# Pairing a minibinder with a strand edge of PurS

The edge of a β-sheet poses two chemical problems for a binder. Its exposed backbone needs hydrogen-bond partners in the correct register, and the side chains around it need neighbors of matching shape and polarity. On bacterial PurS, a subunit of phosphoribosylformylglycinamidine synthase, the site is a valine-rich strand flanked by loops and by a helix bearing both charged and nonpolar residues. All structures here are computed, and every rise or fall in binding is a prediction that no experiment has checked.

Target sequence: MEFRAEIRILPRPELLDPQGKAVEGALHGLGFHAVRAVHVGRLLVVEFAAPSFEAARAEVDAMCRQLLANPVIENYVVVLEPLAQPVEG

Starting minibinder, 67 residues: KKKYATYTYYFDGKKKKATFDYEKKEFIDVKDDNYDIWGEEDGDYIYLYFFDKKNNKLYWWVFPNLN

This is the structural model for those sequences.
């Protein structure tokens, strides 16, 4: 079975985000004074094969914990879905 | 040992809060009728799961276990 995992990673809200603060300041300097905050993170899309949905979940969880993210300093959400090839009718 | 842990997470572009009850092993303040929602304590981590049955999509967040 083929799967797509989308991993959306942001710094934890309680930690400093200097890149977000720099962008926020720059937007204020350009006249976007209603901007209350900017948060800067990353998006990873991983396509892979696994024998089941549960196996895919476990594999992506391992990828995130071992390499793709650091849950100590980052919030992240994983969105996992099968890449079913529907029969076109 | 804590009885509760409170986390902040993002869903649908919005900042949300989730409170985990260590006795019940579940989140007590996370509800959305469009999703099956549950939590799990697993070692050093706490997991929050949302399952969108309609679209066959599983979402989860990983938090540090504070106990």
């Amino acid at each position: 079975m083929e799967f797509r995992a989308e991993i959306r990673i942001l710094p934890r809200p309680e930690l400093l985000d200097p890149q977000g603060k720099a962008v926020e300041g720059a937007l204020h300097g350009l006249g976007f004074h209603a901007v209350r905050a900017v948060h800067v993170g990353r998006l990873l899309v991983v396509e892979f094969a696994a024998p089941s949905f549960e196996a895919a979940r476990a594999e992506v969880d391992a990828m995130c914990r071992q390499l793709l993210a650091n849950p100590v300093i980052e919030n992240y959400v994983v969105v996992l879905e099968p890449l079913a090839q529907p029969v076109e009718g | 040992k804590k009885k509760y842990a409170t986390y902040t997470y993002y869903f649908d572009g919005k900042k949300k809060k989730a409170t985990f009850d260590y006795e019940k092993k579940e989140f007590i303040d996370v509800k959305d009728d469009n999703y099956d929602i549950w939590g799990e304590e697993d070692g050093d981590y706490i997991y929050l799961y949302f399952f969108d049955k309609k679209n066959n999509k599983l979402y989860w967040w990983v938090f540090p276990n504070l106990n």

In the starting model, the binder's sixth strand runs along the target strand, with backbone hydrogen bonds from binder L58 to target L80 and from binder W60 to target V78. The binder's fifth strand presents Y45, Y47 and Y49 to the target helix, while its first strand reaches target L10, P13 and N75. Each step mutates the running best, initially this design, and is compared with it.

## Step 1: W61→F

With W61→F, computed binding goes down. Binder W61, on the sixth strand, rests against target V77, and phenylalanine keeps that contact. The larger indole may cover the valine more fully, though the contacts alone do not explain the loss. Tryptophan stays.

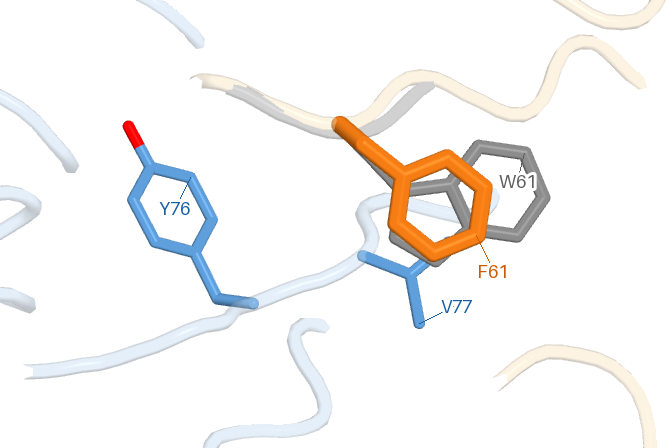
W61→F beside target Y76 and V77, with the old side chain in gray, the new one in orange and target residues in blue. Each close-up shows one of several predicted models, with close polar atoms joined by dashes; a bond that most other predictions lack is treated as absent in the text.

## Step 2: Y59→R

Y59→R is a predicted loss. The binder's tyrosine lies across V77 and V79 of the target strand, whereas arginine reaches only V79. A salt bridge appears between binder K57 and target E81 but does not make up the difference. A flat ring probably suits these valines better than a flexible, charged chain, and Y59 is retained.

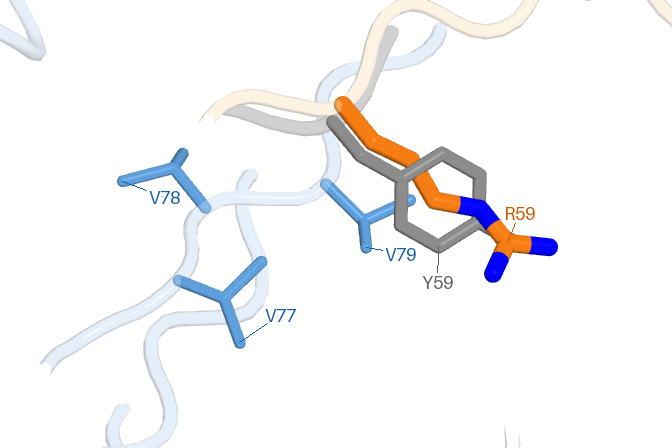
Y59→R along target V77, V78 and V79.

## Step 3: W60→E

W60→E is expected to hurt badly. From the middle of the pairing strand, binder W60 touches both the target helix (R57, V60, D61) and the target strand (V78, L80). The glutamate variant cannot be placed on the target with confidence. A likely reason is that it removes a broad nonpolar surface and brings a negative charge near target D61. The mutation is dropped.

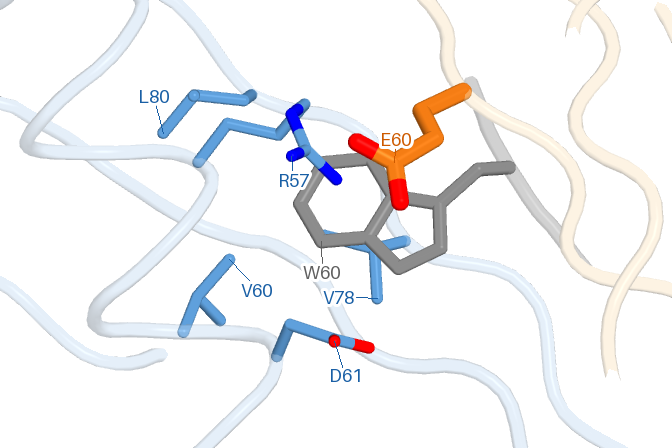
W60→E among target R57, V60, D61, V78 and L80.

## Step 4: L58→D + P64→L

The combination L58→D + P64→L is computed to be strongly unfavorable. Beforehand, binder L58 sits against target F53 and R57, and binder P64, at the far end of the strand, meets target R12. Afterward there is no reliable bound arrangement. Burying aspartate beside a phenyl ring is plausibly costly, but the effects of the two mutations cannot be separated. Neither is kept.

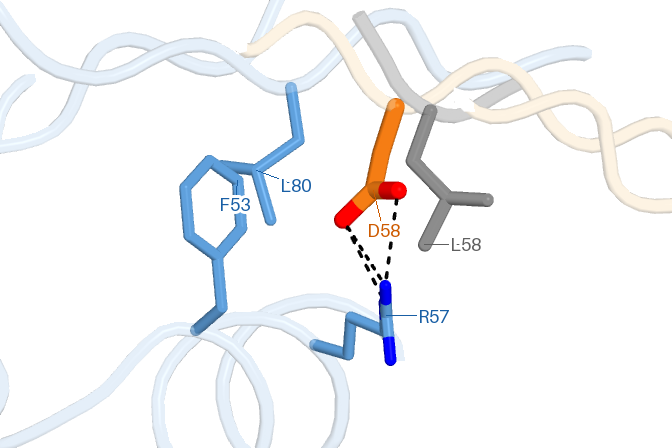
L58→D with target F53, R57 and L80.

## Step 5: N56→F

The N56→F variant is expected to be a weaker binder. At the start of the sixth strand, asparagine touches target P82. Phenylalanine keeps that contact and adds target F53, but binder P64 loses touch with target R12. The bulky ring may shift how the whole strand sits, trading contact at one end for contact at the other. N56 remains.

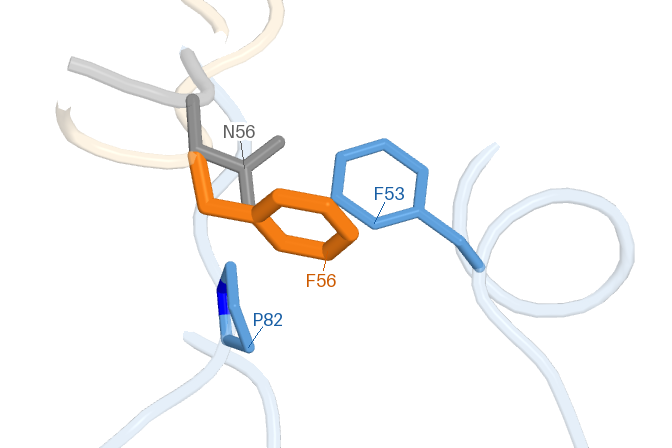
N56→F near target F53 and P82.

## Step 6: Y10→F + Y47→F

Computed binding falls sharply with Y10→F + Y47→F. Binder Y10 leans on target L10, while binder Y47 both contacts and hydrogen-bonds to target D61. Each mutation removes only a hydroxyl, yet the model no longer finds a convincing complex. Losing the bond to D61 is a reasonable suspect, although Y47→F is not tested alone. Both tyrosines stay.

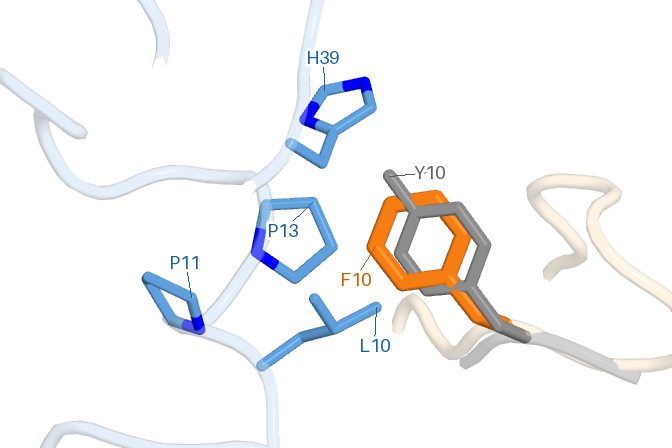
Y10→F with target L10, P11, P13 and H39.

## Step 7: Y49→Q + P64→K

Y49→Q + P64→K brings a predicted loss. Binder Y49 lies against target R57; glutamine hydrogen-bonds to that arginine instead, and binder E40 gains a salt bridge to it. At binder position 64, lysine only grazes target R12, which proline contacted, perhaps because like charges repel. Exposed polar bonds compete with water and may repay little of the lost packing. The pair is discarded.

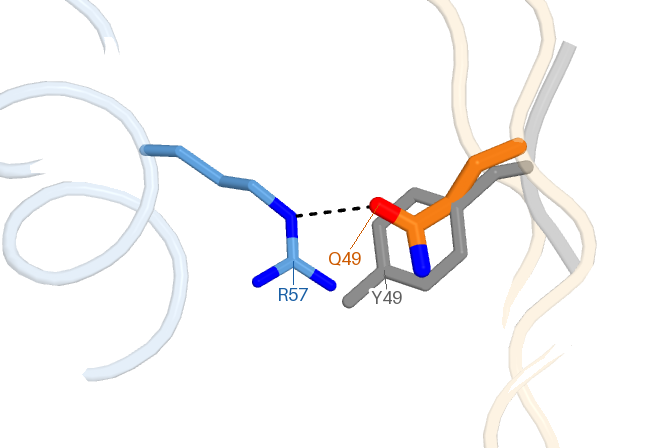
Y49→Q next to target R57.

## Step 8: Y49→G + F63→S

Together, Y49→G + F63→S are expected to make a much weaker binder. Glycine removes the binder ring that lies on target R57, and serine replaces a ring that only brushes target R12. No trustworthy pose results. Glycine also tends to destabilize β-strands, so the binder's own sheet may suffer, but the blame cannot be assigned to either mutation. The running best is unchanged.

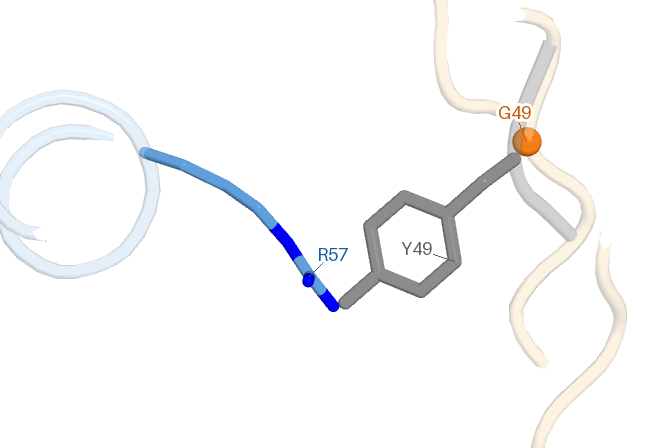
Y49→G opposite target R57.

## Step 9: Y49→W

Y49→W is computed to be unfavorable. Tryptophan rests on target R57 as tyrosine does and finds no new partner, while binder K57 loses its contact with target V79. The larger ring may nudge the neighboring pairing strand out of place. Tyrosine is kept.

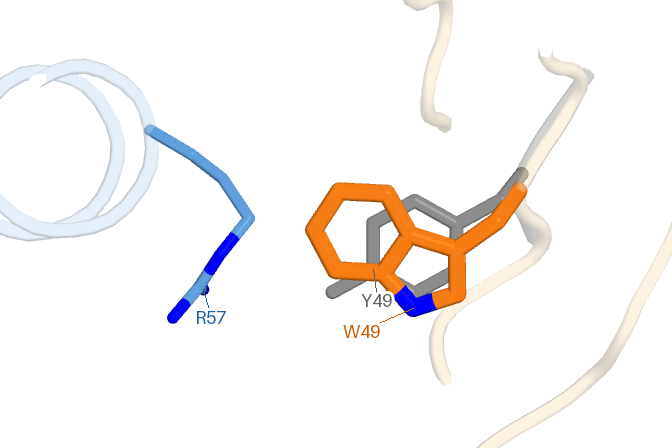
Y49→W alongside target R57.

## Step 10: Y9→H

Y9→H leaves computed binding about the same. Binder Y9, on the first strand, makes only glancing contact with target N75, and histidine has no consistent target partner. This side chain appears to contribute little to the interface. The starting design remains the running best.

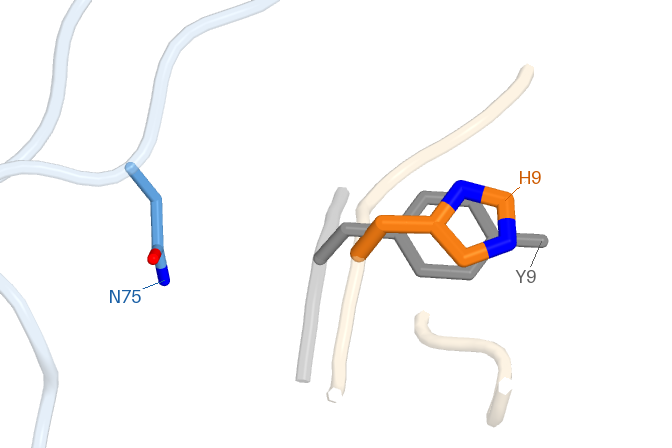
Y9→H near target N75.

## Step 11: Y45→R + L58→R

A large predicted loss follows Y45→R + L58→R. In the running best, binder Y45 contacts target R65 and P71, and binder L58 contacts target F53 and R57. The variant's placement is too uncertain to read. Each new arginine would lie near a target arginine, so repulsion could contribute at either site, as could the loss of leucine's nonpolar fit. Neither mutation is carried forward.

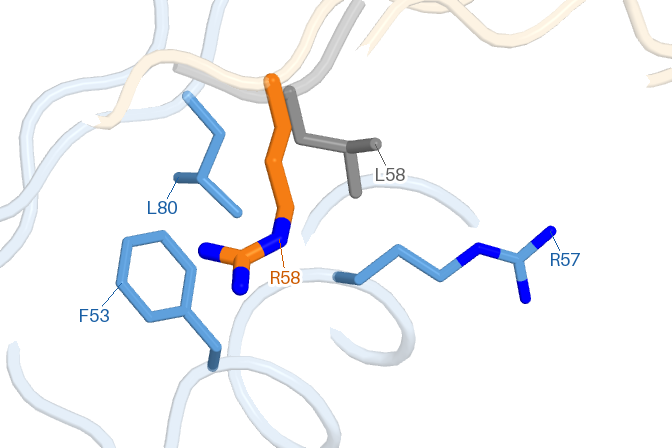
L58→R with target F53, R57 and L80.

## Step 12: N56→L + V62→F

N56→L + V62→F is expected to hurt. Leucine touches target P82 just as asparagine does. At binder position 62, valine contacts target Y76, and phenylalanine extends that reach to target C64, R65 and P71. Meanwhile, binder Y49 comes away from target R57, and binder P64 from target R12. As in step 5, added bulk may gain local contact at the expense of the overall fit. Both mutations are dropped.

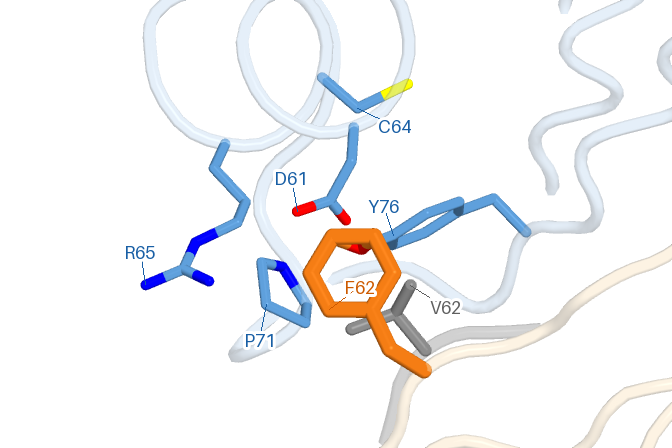
V62→F among target D61, C64, R65, P71 and Y76.

## Step 13: F63→M + P64→Y

With F63→M + P64→Y, computed binding goes up. Where binder F63 only skims target R12, methionine settles against target N75. Binder Y64 keeps proline's contact with target R12, adds target V72 and forms a backbone hydrogen bond to N75. Binder V62 also gains a backbone bond with target Y76, lengthening the strand pairing. In exchange, binder T8 lets go of target P13 and N75, and binder Y49 loses its packing against target R57.

Proline has no backbone NH and restricts the chain's shape, so replacing it may let the strand pair further. Earlier replacements by leucine and lysine belonged to pairs with predicted losses, however, so the credit goes to these two mutations together. This design becomes the running best.

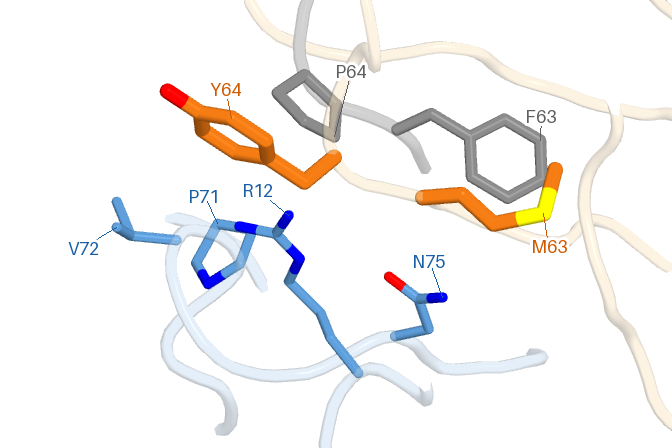
F63→M + P64→Y with target R12, P71, V72 and N75.

## Step 14: K57→N

K57→N sends computed binding far down. In the running best, binder K57 lies along target E81, whereas asparagine makes only faint contact with target L80, E81 and P82. Lysine's length and positive charge probably suit the glutamate across the strand pair, even though no salt bridge is modelled in this design. K57 is retained.

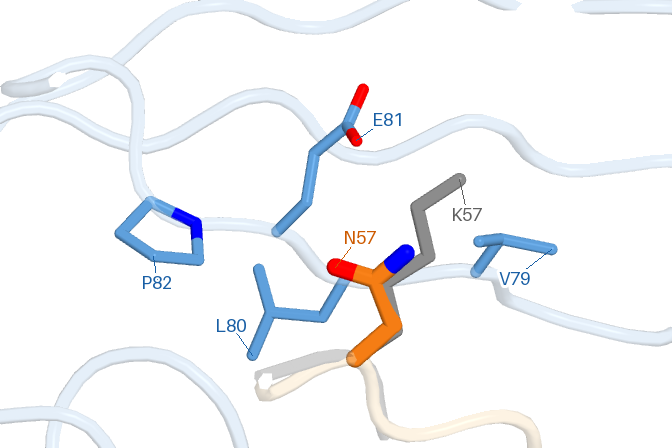
K57→N along target V79, L80, E81 and P82.

## Step 15: Y45→Q

Y45→Q is a predicted gain. On the binder's fifth strand, both tyrosine and glutamine touch target P71, so the contacts offer no clear explanation. A slimmer, neutral polar side chain may fit more easily where the target's helix gives way to a loop. Q45 joins M63 and Y64 in the running best.

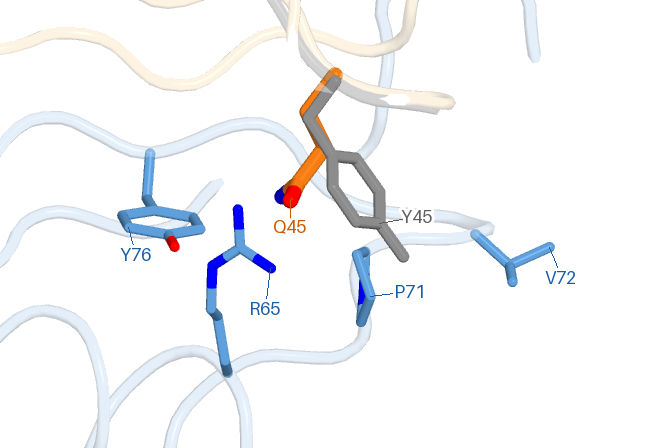
Y45→Q with target R65, P71, V72 and Y76.

## Step 16: Y49→I

The Y49→I variant is expected to bind more weakly. By now binder Y49 scarcely reaches target R57, and the same is true of isoleucine. Binder E40 gains a salt bridge to R57, which, as in step 7, comes without a net predicted benefit. The contacts leave the loss unexplained; tyrosine may help support the binder's own neighboring side chains. It stays.

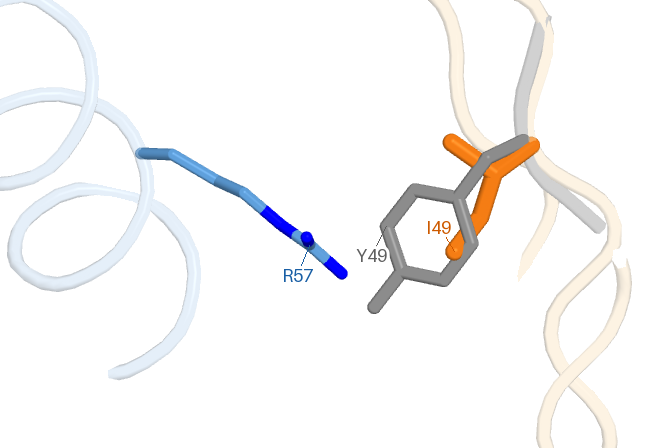
Y49→I near target R57.

## Step 17: K57→Y + M63→Q

K57→Y + M63→Q is computed to be highly unfavorable. It replaces the binder lysine lying on target E81 and the methionine lying on target N75, and no dependable complex emerges. Step 14 suggests that losing the lysine could be enough, but a contribution from glutamine cannot be excluded. Neither is adopted.

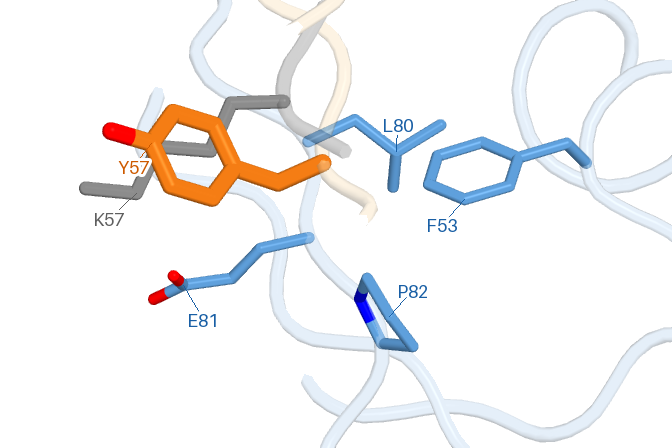
K57→Y with target F53, L80, E81 and P82.

## The resulting design: Y45→Q + F63→M + P64→Y

The overall best is the design from step 15, which is predicted to bind far better than the start.

Final sequence: KKKYATYTYYFDGKKKKATFDYEKKEFIDVKDDNYDIWGEEDGDQIYLYFFDKKNNKLYWWVMYNLN

Its interface is modelled with confidence. Binder L58, W60 and V62 pair through the backbone with target L80, V78 and Y76, respectively. The final model also shows target R65 forming a salt bridge with binder D42 and a hydrogen bond with binder Y47, while binder N56 reaches target F53 and binder L66 touches target E14.

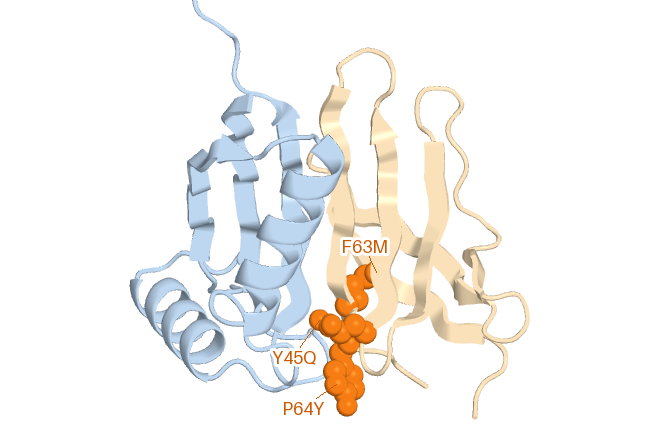
The whole final complex, with the target in pale blue, the binder in pale orange and side chains that differ from the start as orange spheres.

## What this target wants from a binder

The predictions favor a binder strand paired along target Y76 to L80, with nonpolar side chains on both faces. Toward the target helix, they favor a large aromatic at binder W60 and probably an aliphatic residue at L58, although that position changes only in pairs. On the other face, binder Y59 and W61 cover target V79 and V77, and the long, positive K57 lies beside target E81. At the strand's ends, the preferred binder residues are a small, polar N56 and the combination of M63 and Y64, which meets target N75, V72 and R12.

On the binder's fifth strand, the predictions favor glutamine at 45, tyrosine at 49 and, on less direct evidence, a hydroxyl-bearing ring at 47 for target D61 and R65. They argue against putting charge into binder positions 58 to 60, shortening K57 or shrinking W61. They also caution against pursuing extra contacts for their own sake: the variants with more bulk at 56 or 62, and those that gain a salt bridge to target R57 or E81, all have lower computed binding.